The target was the haemolysin activator HlyB C-terminal domain-containing protein from candidate-phylum bacteria.

Target sequence: MTTASRFAWLGQFQWVQRLPLLDTQLIFRSDLQLSANPLLVLEQVAVGGRYSVRGYRENTLVRDNAFLTSLEARVPLVRASRWADYLELAPFVDYGRGWQTSQPTPDVLDIASVGIGLRWAATVRVPFPVRPQLEVYWGVPLRNLKTPGGNLQDMGLHLQFILAAF

Starting binder sequence: GIYMKIKEYEDYVIIELLILDEDGDIYDVYIKVKKGEEKIVPLPKGNYVRTRLSKDGNTLSILIKDKDSSHTFTFTKLEEYHN

Modelled complex:
Amino acid sequence: MTTASRFAWLGQFQWVQRLPLLDTQLIFRSDLQLSANPLLVLEQVAVGGRYSVRGYRENTLVRDNAFLTSLEARVPLVRASRWADYLELAPFVDYGRGWQTSQPTPDVLDIASVGIGLRWAATVRVPFPVRPQLEVYWGVPLRNLKTPGGNLQDMGLHLQFILAAF
Amino acid sequence: GIYMKIKEYEDYVIIELLILDEDGDIYDVYIKVKKGEEKIVPLPKGNYVRTRLSKDGNTLSILIKDKDSSHTFTFTKLEEYHN
Repeated sequence: MTTASRFAWLGQFQWVQRLPLLDTQLIFRSDLQLSANPLLVLEQVAVGGRYSVRGYRENTLVRDNAFLTSLEARVPLVRASRWADYLELAPFVDYGRGWQTSQPTPDVLDIASVGIGLRWAATVRVPFPVRPQLEVYWGVPLRNLKTPGGNLQDMGLHLQFILAAF
Repeated sequence: GIYMKIKEYEDYVIIELLILDEDGDIYDVYIKVKKGEEKIVPLPKGNYVRTRLSKDGNTLSILIKDKDSSHTFTFTKLEEYHN
């Protein structure tokens, strides 16, 4: 028998602002997921990792509810040349909080990080335009999470390569 | 600054925006968007508001674009099924 549907909600906000200083782009992101009910693991929010709180391992916290926020500046180091469409330095601050619906509160509710990224893209014709893009972000956890005998294997590095065709 | 009201109806969404632009000018924007529809409302100085409501009505996106900035709001209903 089909039970009555219960909803979880995801709200996402992004603010992009160009600043005159050094032609800097400021990016503020915030995500909020709220669920009235406990969720299956597949439906939960991962807090920690490349797209949430950089410097932490993927899935450091996995929760029914989460608030994620990020402030990043992108400062051009190179403006359009034959080998780079851009080369940018990207300092950032990330914060994430995750909690469970109707379950005991976990020991750790939130994590935060600061860091810096390097962003590069170029356009190459072979024979059609192709745009390789490389991003390297290094994040430093502001809250250390240690497990007995745990390997702190992450150096807080996140790498992404994207290839777009036009 | 942005003040936003969203009212959901069976087949459409009403969005009212009060926008304070970079020059301090204030705009009151009223938008009705149906399921599966995208509307672009032009504003002075080359600015605009783009709204889109998904075909199933579960995702609403609102982009407010100014000369040097953009604000994007996305609201998604996540449906949950229980045995």

All structures and changes in binding described here were computed, and none was checked by measurement.

## Variant 1: F75M

F75, on the binder's last strand, only grazed L10 of the target. With methionine in its place, predicted affinity fell. M75 reached target W9, but binder F73 lost its contact with target F13. The rigid ring may have helped hold the strand in shape, and F75 was kept.

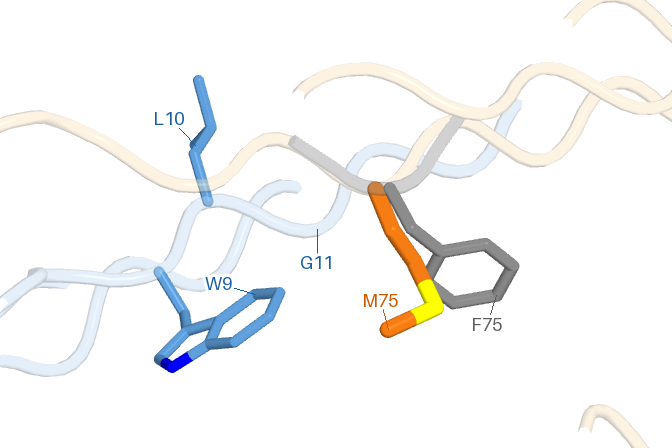
F75M is shown near target W9, L10 and G11, with the old side chain gray, the new one orange and target residues blue. Dashes in these pictures mark polar contacts in a single prediction; a bond that most other predictions lack is treated as absent in the text.

## Variant 2: T76L

Binder T76 formed a backbone hydrogen bond with target L10. The swap to leucine scored below the starting design, and the complex could no longer be modelled reliably. Threonine branches at its beta carbon, which favors an extended strand, so losing that branch may have weakened the pairing. T76 stayed.

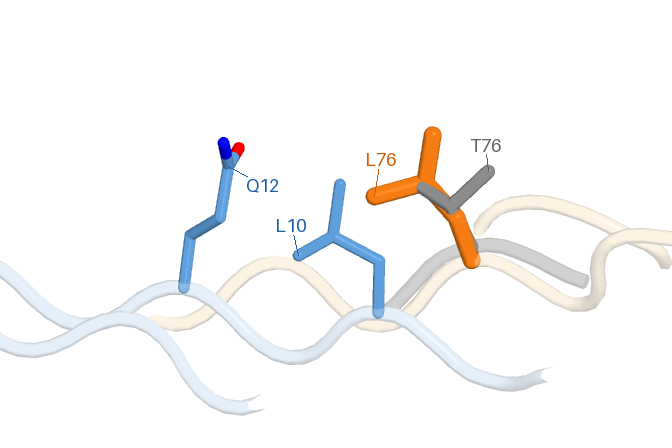
T76L is shown with target L10 and Q12.

## Variant 3: S69D+S70R

Binder S69 lay against target Q17, and S70 paired with the backbone of V16. Replacing them with aspartate and arginine was predicted to be severely damaging. The binder's placement became uncertain, leaving no dependable contacts to interpret. Neither swap could be blamed individually, and both were dropped.

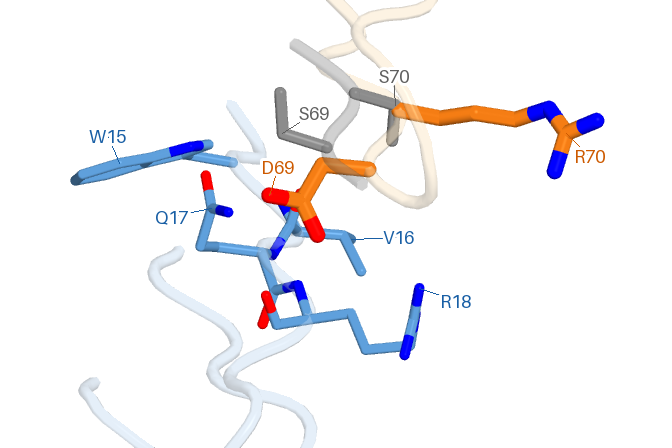
S69D+S70R is overlaid on the earlier design's pose, beside target W15, V16, Q17 and R18.

## Variant 4: H71F+T74I

Binder H71 rested against target F13 and W15 and hydrogen-bonded to W15, while T74 paired with the backbone of Q12. When they became phenylalanine and isoleucine, predicted affinity rose. F71 gave up the hydrogen bond but still touched both aromatic residues, and I74 preserved the backbone pairing. A nonpolar ring plausibly suited this aromatic patch better than histidine, although this variant could not separate the two swaps. It became the best design so far.

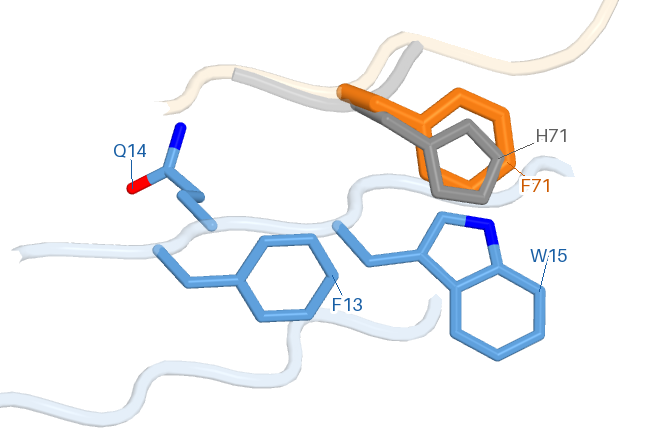
H71F is shown with target F13, Q14 and W15.

## Variant 5: E80I

Farther along the strand, binder E80 touched target R6 and L39 and hydrogen-bonded to S35. Isoleucine here was predicted to stabilize the complex. I80 formed a backbone hydrogen bond with R6 and lay against R6, A8 and E43, while contact with target L40 passed from binder Y81 to H82. Isoleucine's preference for strands probably helped extend the pairing, and removing a negative charge near E43 may also have helped. The swap was carried forward.

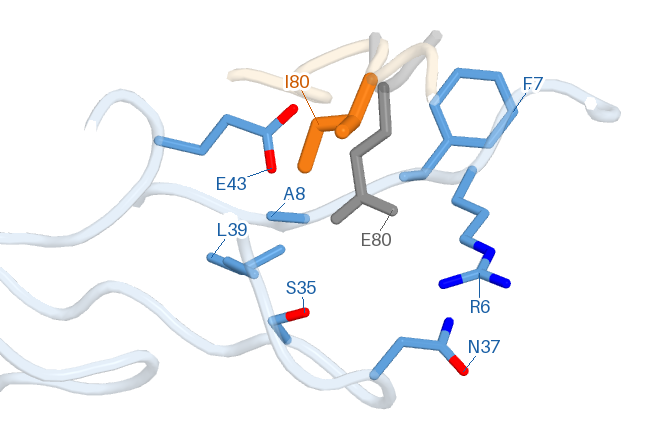
E80I is shown among target R6, F7, A8, S35, N37, L39 and E43.

## Variant 6: K77W

Binder K77 lay against target W9. A tryptophan at this position scored above the best design so far. W77 touched both W9 and R6, and the surrounding contacts rearranged. Binder E8 gained a salt bridge to R6, N58 hydrogen-bonded to it, and L78 paired with the backbone of target F7. Meanwhile, I80 and H82 stopped resting against R6, and H82 left L40.

An indole ring can stack against both aromatic and arginine side chains. It likely helped settle R6 among its new polar partners, where lysine would have offered a repelling charge. W77 was kept, joining F71, I74 and I80.

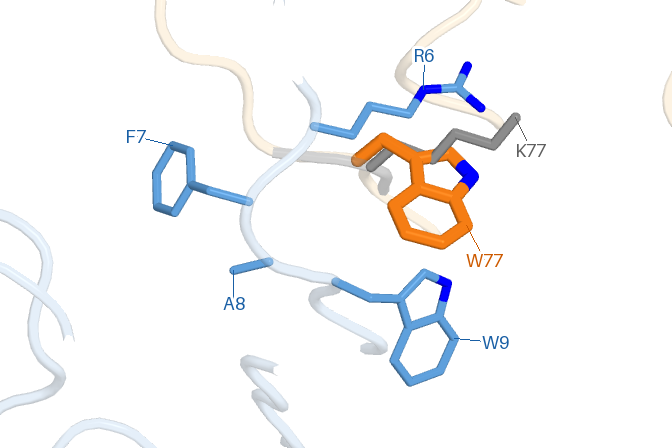
K77W is shown with target R6, F7, A8 and W9.

## Variant 7: S69K

Binder S69, which touched target Q17, was changed to lysine. This was predicted to destabilize the complex. K69 still reached Q17, but the neighboring D68 lost its backbone hydrogen bond to that residue. The long side chain may have disturbed the junction between loop and strand, and serine was retained.

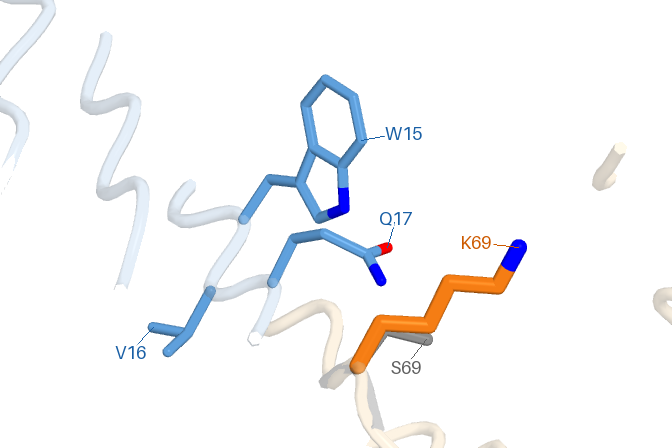
S69K is shown with target W15, V16 and Q17.

## Variant 8: F73L

Binder F73 sat against target F13. Predicted affinity fell when leucine replaced it. L73 still touched F13, but the salt bridge between binder E8 and target R6 disappeared. Leucine may have been a poorer partner for an aromatic ring, although the local contacts did not explain the loss of the salt bridge. F73 stayed.

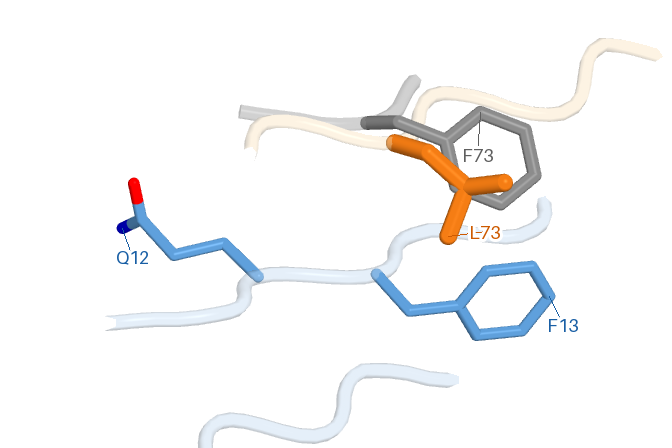
F73L is shown with target Q12 and F13.

## Variant 9: D68S

In the loop before the strand, binder D68 made backbone hydrogen bonds with target Q17 and R18. Serine was predicted to be tolerated, with essentially no change in affinity. S68 kept these bonds and added another to Q17, suggesting that the backbone mattered more here than the charge. The swap was not adopted.

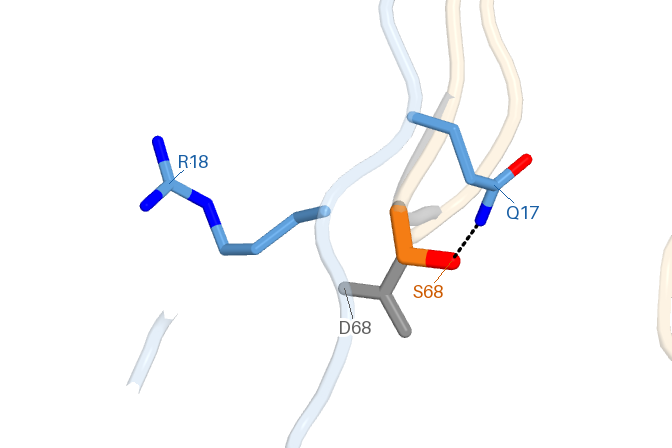
D68S is shown with target Q17 and R18.

## Variant 10: E8I

E8, on the binder's first strand, formed the salt bridge with target R6. With isoleucine there, predicted affinity fell sharply. I8 made no lasting contact with the target, N58 and W77 both lost R6, and L78 lost its backbone bond to F7. New contacts from binder W77 to F7, I80 to R6 and Y81 to S5 did not compensate. The negative charge appeared to anchor the whole arrangement around the arginine, and E8 was kept.

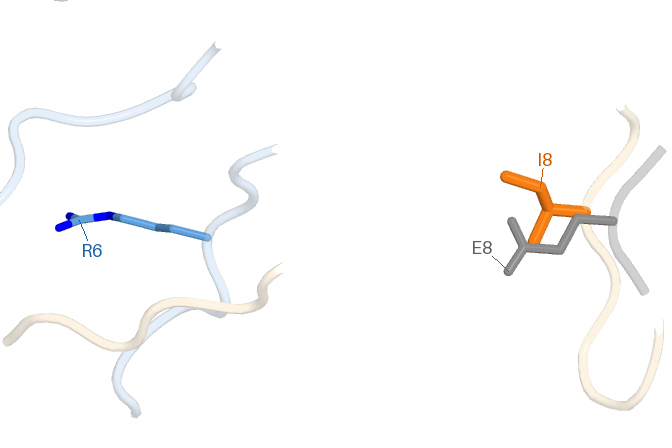
E8I is shown with target R6.

## Variant 11: N58Y

The binder loop residue N58 hydrogen-bonded to target R6. Its replacement by tyrosine scored below the best design so far. Y58 found no steady partner on the target, and the E8 salt bridge, the W77 contact with R6 and the L78 backbone bond to F7 were all lost. Binder I80 engaged R6 instead, and Y81 touched S5. The bulky ring probably could not reproduce the hydrogen bond of the compact amide, so N58 remained.

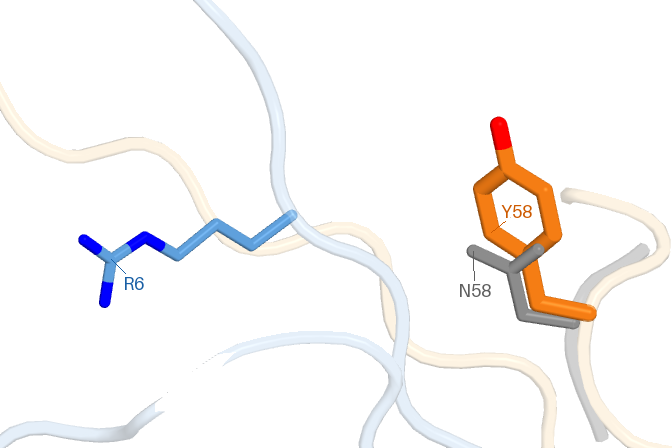
N58Y is shown with target R6.

## Variant 12: S70D

Binder S70, paired with the backbone of target V16, was changed to aspartate. Predicted affinity held about level. D70 preserved the pairing, while binder S69 went from resting against Q17 to hydrogen-bonding with it. No salt bridge formed with nearby target R18, so the charge seemed to add little. S70 was retained.

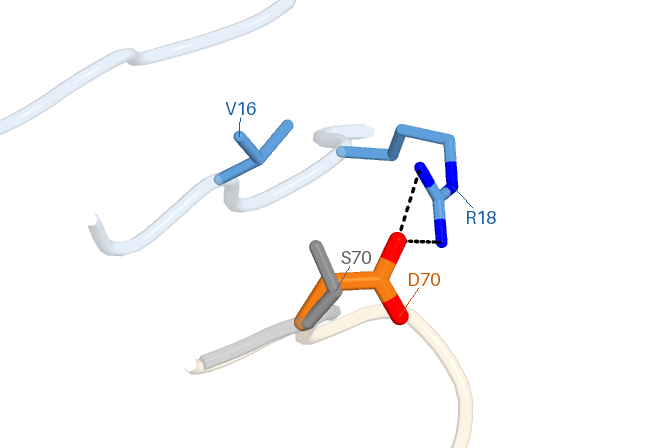
S70D is shown with target V16 and R18.

## Variant 13: I74T

Binder I74 paired with the backbone of target Q12, and this swap restored the original threonine. The variant scored about level with the best design so far. T74 made the same backbone bond, although binder H82 lost contact with target A4. Either beta-branched residue seemed adequate, which pointed to H71F as the likelier source of the gain in variant 4. I74 stayed in place.

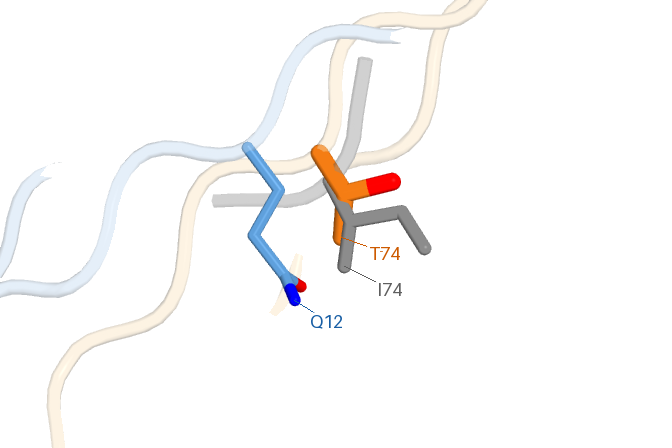
I74T is shown with target Q12.

## Variant 14: S70W

Binder S70, the backbone partner of target V16, was next replaced by tryptophan. The swap was predicted to be neutral. W70 kept the pairing and laid its ring against V16 and R18, while S69 again switched to a hydrogen bond with Q17. The added contacts brought no net benefit, perhaps because the ring remained partly exposed to solvent. Serine was kept.

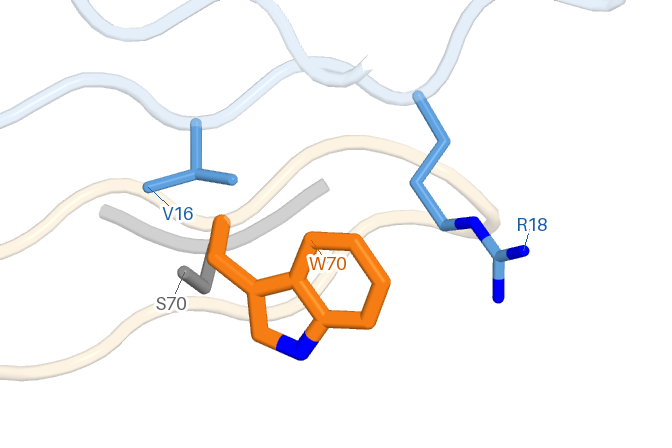
S70W is shown with target V16 and R18.

## Variant 15: N58E+E79K

Binder N58 hydrogen-bonded to target R6, and E79 lay along A4, S5 and R6. Changing them to glutamate and lysine was predicted to be damaging. E58 held no steady target contact, and K79 only brushed R6. The E8 salt bridge and the L78 backbone bond to F7 were lost, while W77 moved from R6 to F7 and I80 took up R6.

The longer glutamate may have fitted poorly, or the lysine may have repelled the arginine. The effects could not be separated, and neither swap was kept.

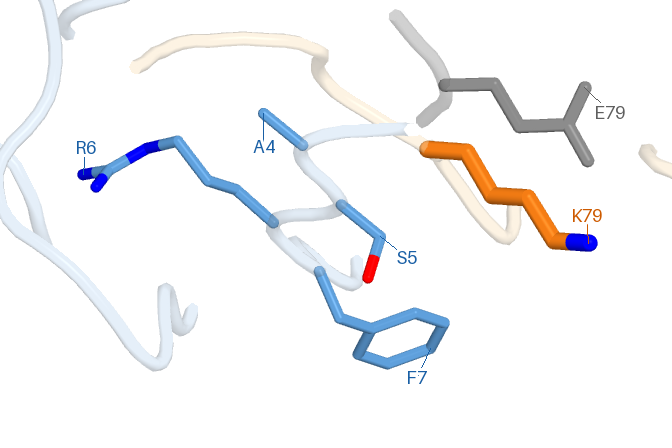
E79K is shown with target A4, S5, R6 and F7.

## Variant 16: L78S

Binder L78 touched target F7 and A8 and hydrogen-bonded with both backbones. Shrinking it to serine left predicted affinity about the same. S78 preserved these contacts, and binder G57 gained a backbone hydrogen bond to R6. This position seemed to work mainly through its main chain, and the swap was not taken up.

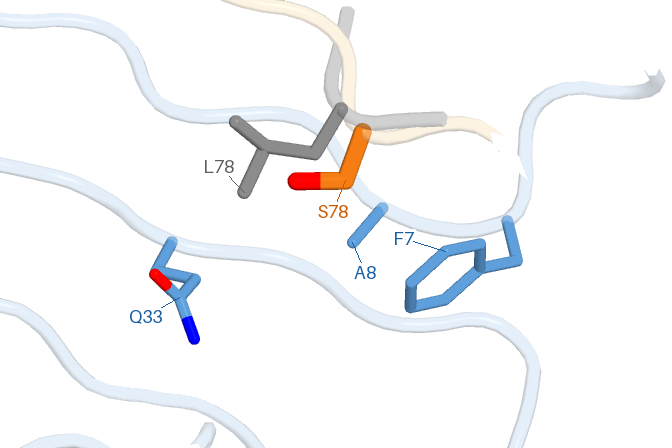
L78S is shown with target F7, A8 and Q33.

## What the target wants from a binder

The best design overall was variant 6, which carried H71F+T74I+K77W+E80I and scored far above the starting design.

Final binder sequence: GIYMKIKEYEDYVIIELLILDEDGDIYDVYIKVKKGEEKIVPLPKGNYVRTRLSKDGNTLSILIKDKDSSFTFIFTWLEIYHN

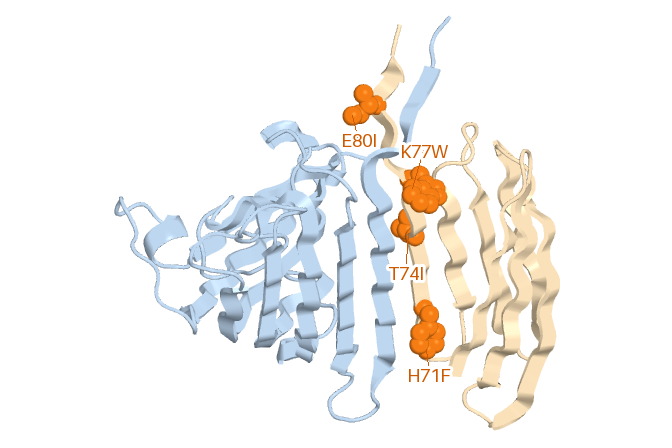
The whole final complex is shown with the target pale blue, the binder pale orange and the side chains that differ from the start as orange spheres.

The predictions favored a long antiparallel strand pairing, with binder residues 68 to 82 running along target R18 to T3. Within it, they favored aromatic side chains facing the target's own: F71 against F13 and W15, F73 against F13, and F75 and W77 against W9. Beta-branched residues suited positions 76 and 80, and serine was preferred to lysine at 69.

They also favored surrounding target R6 with a negative charge at binder position 8, a compact amide at 58 and a tryptophan at 77. Positions 68, 70, 74 and 78 appeared to contribute mainly through backbone hydrogen bonds, and each tolerated the single swaps tried.

The changes to avoid, according to the predictions, were trading the rings at 73 or 75 for nonaromatic side chains, putting leucine at 76, introducing S69D+S70R together, and disturbing the partners of R6, above all E8.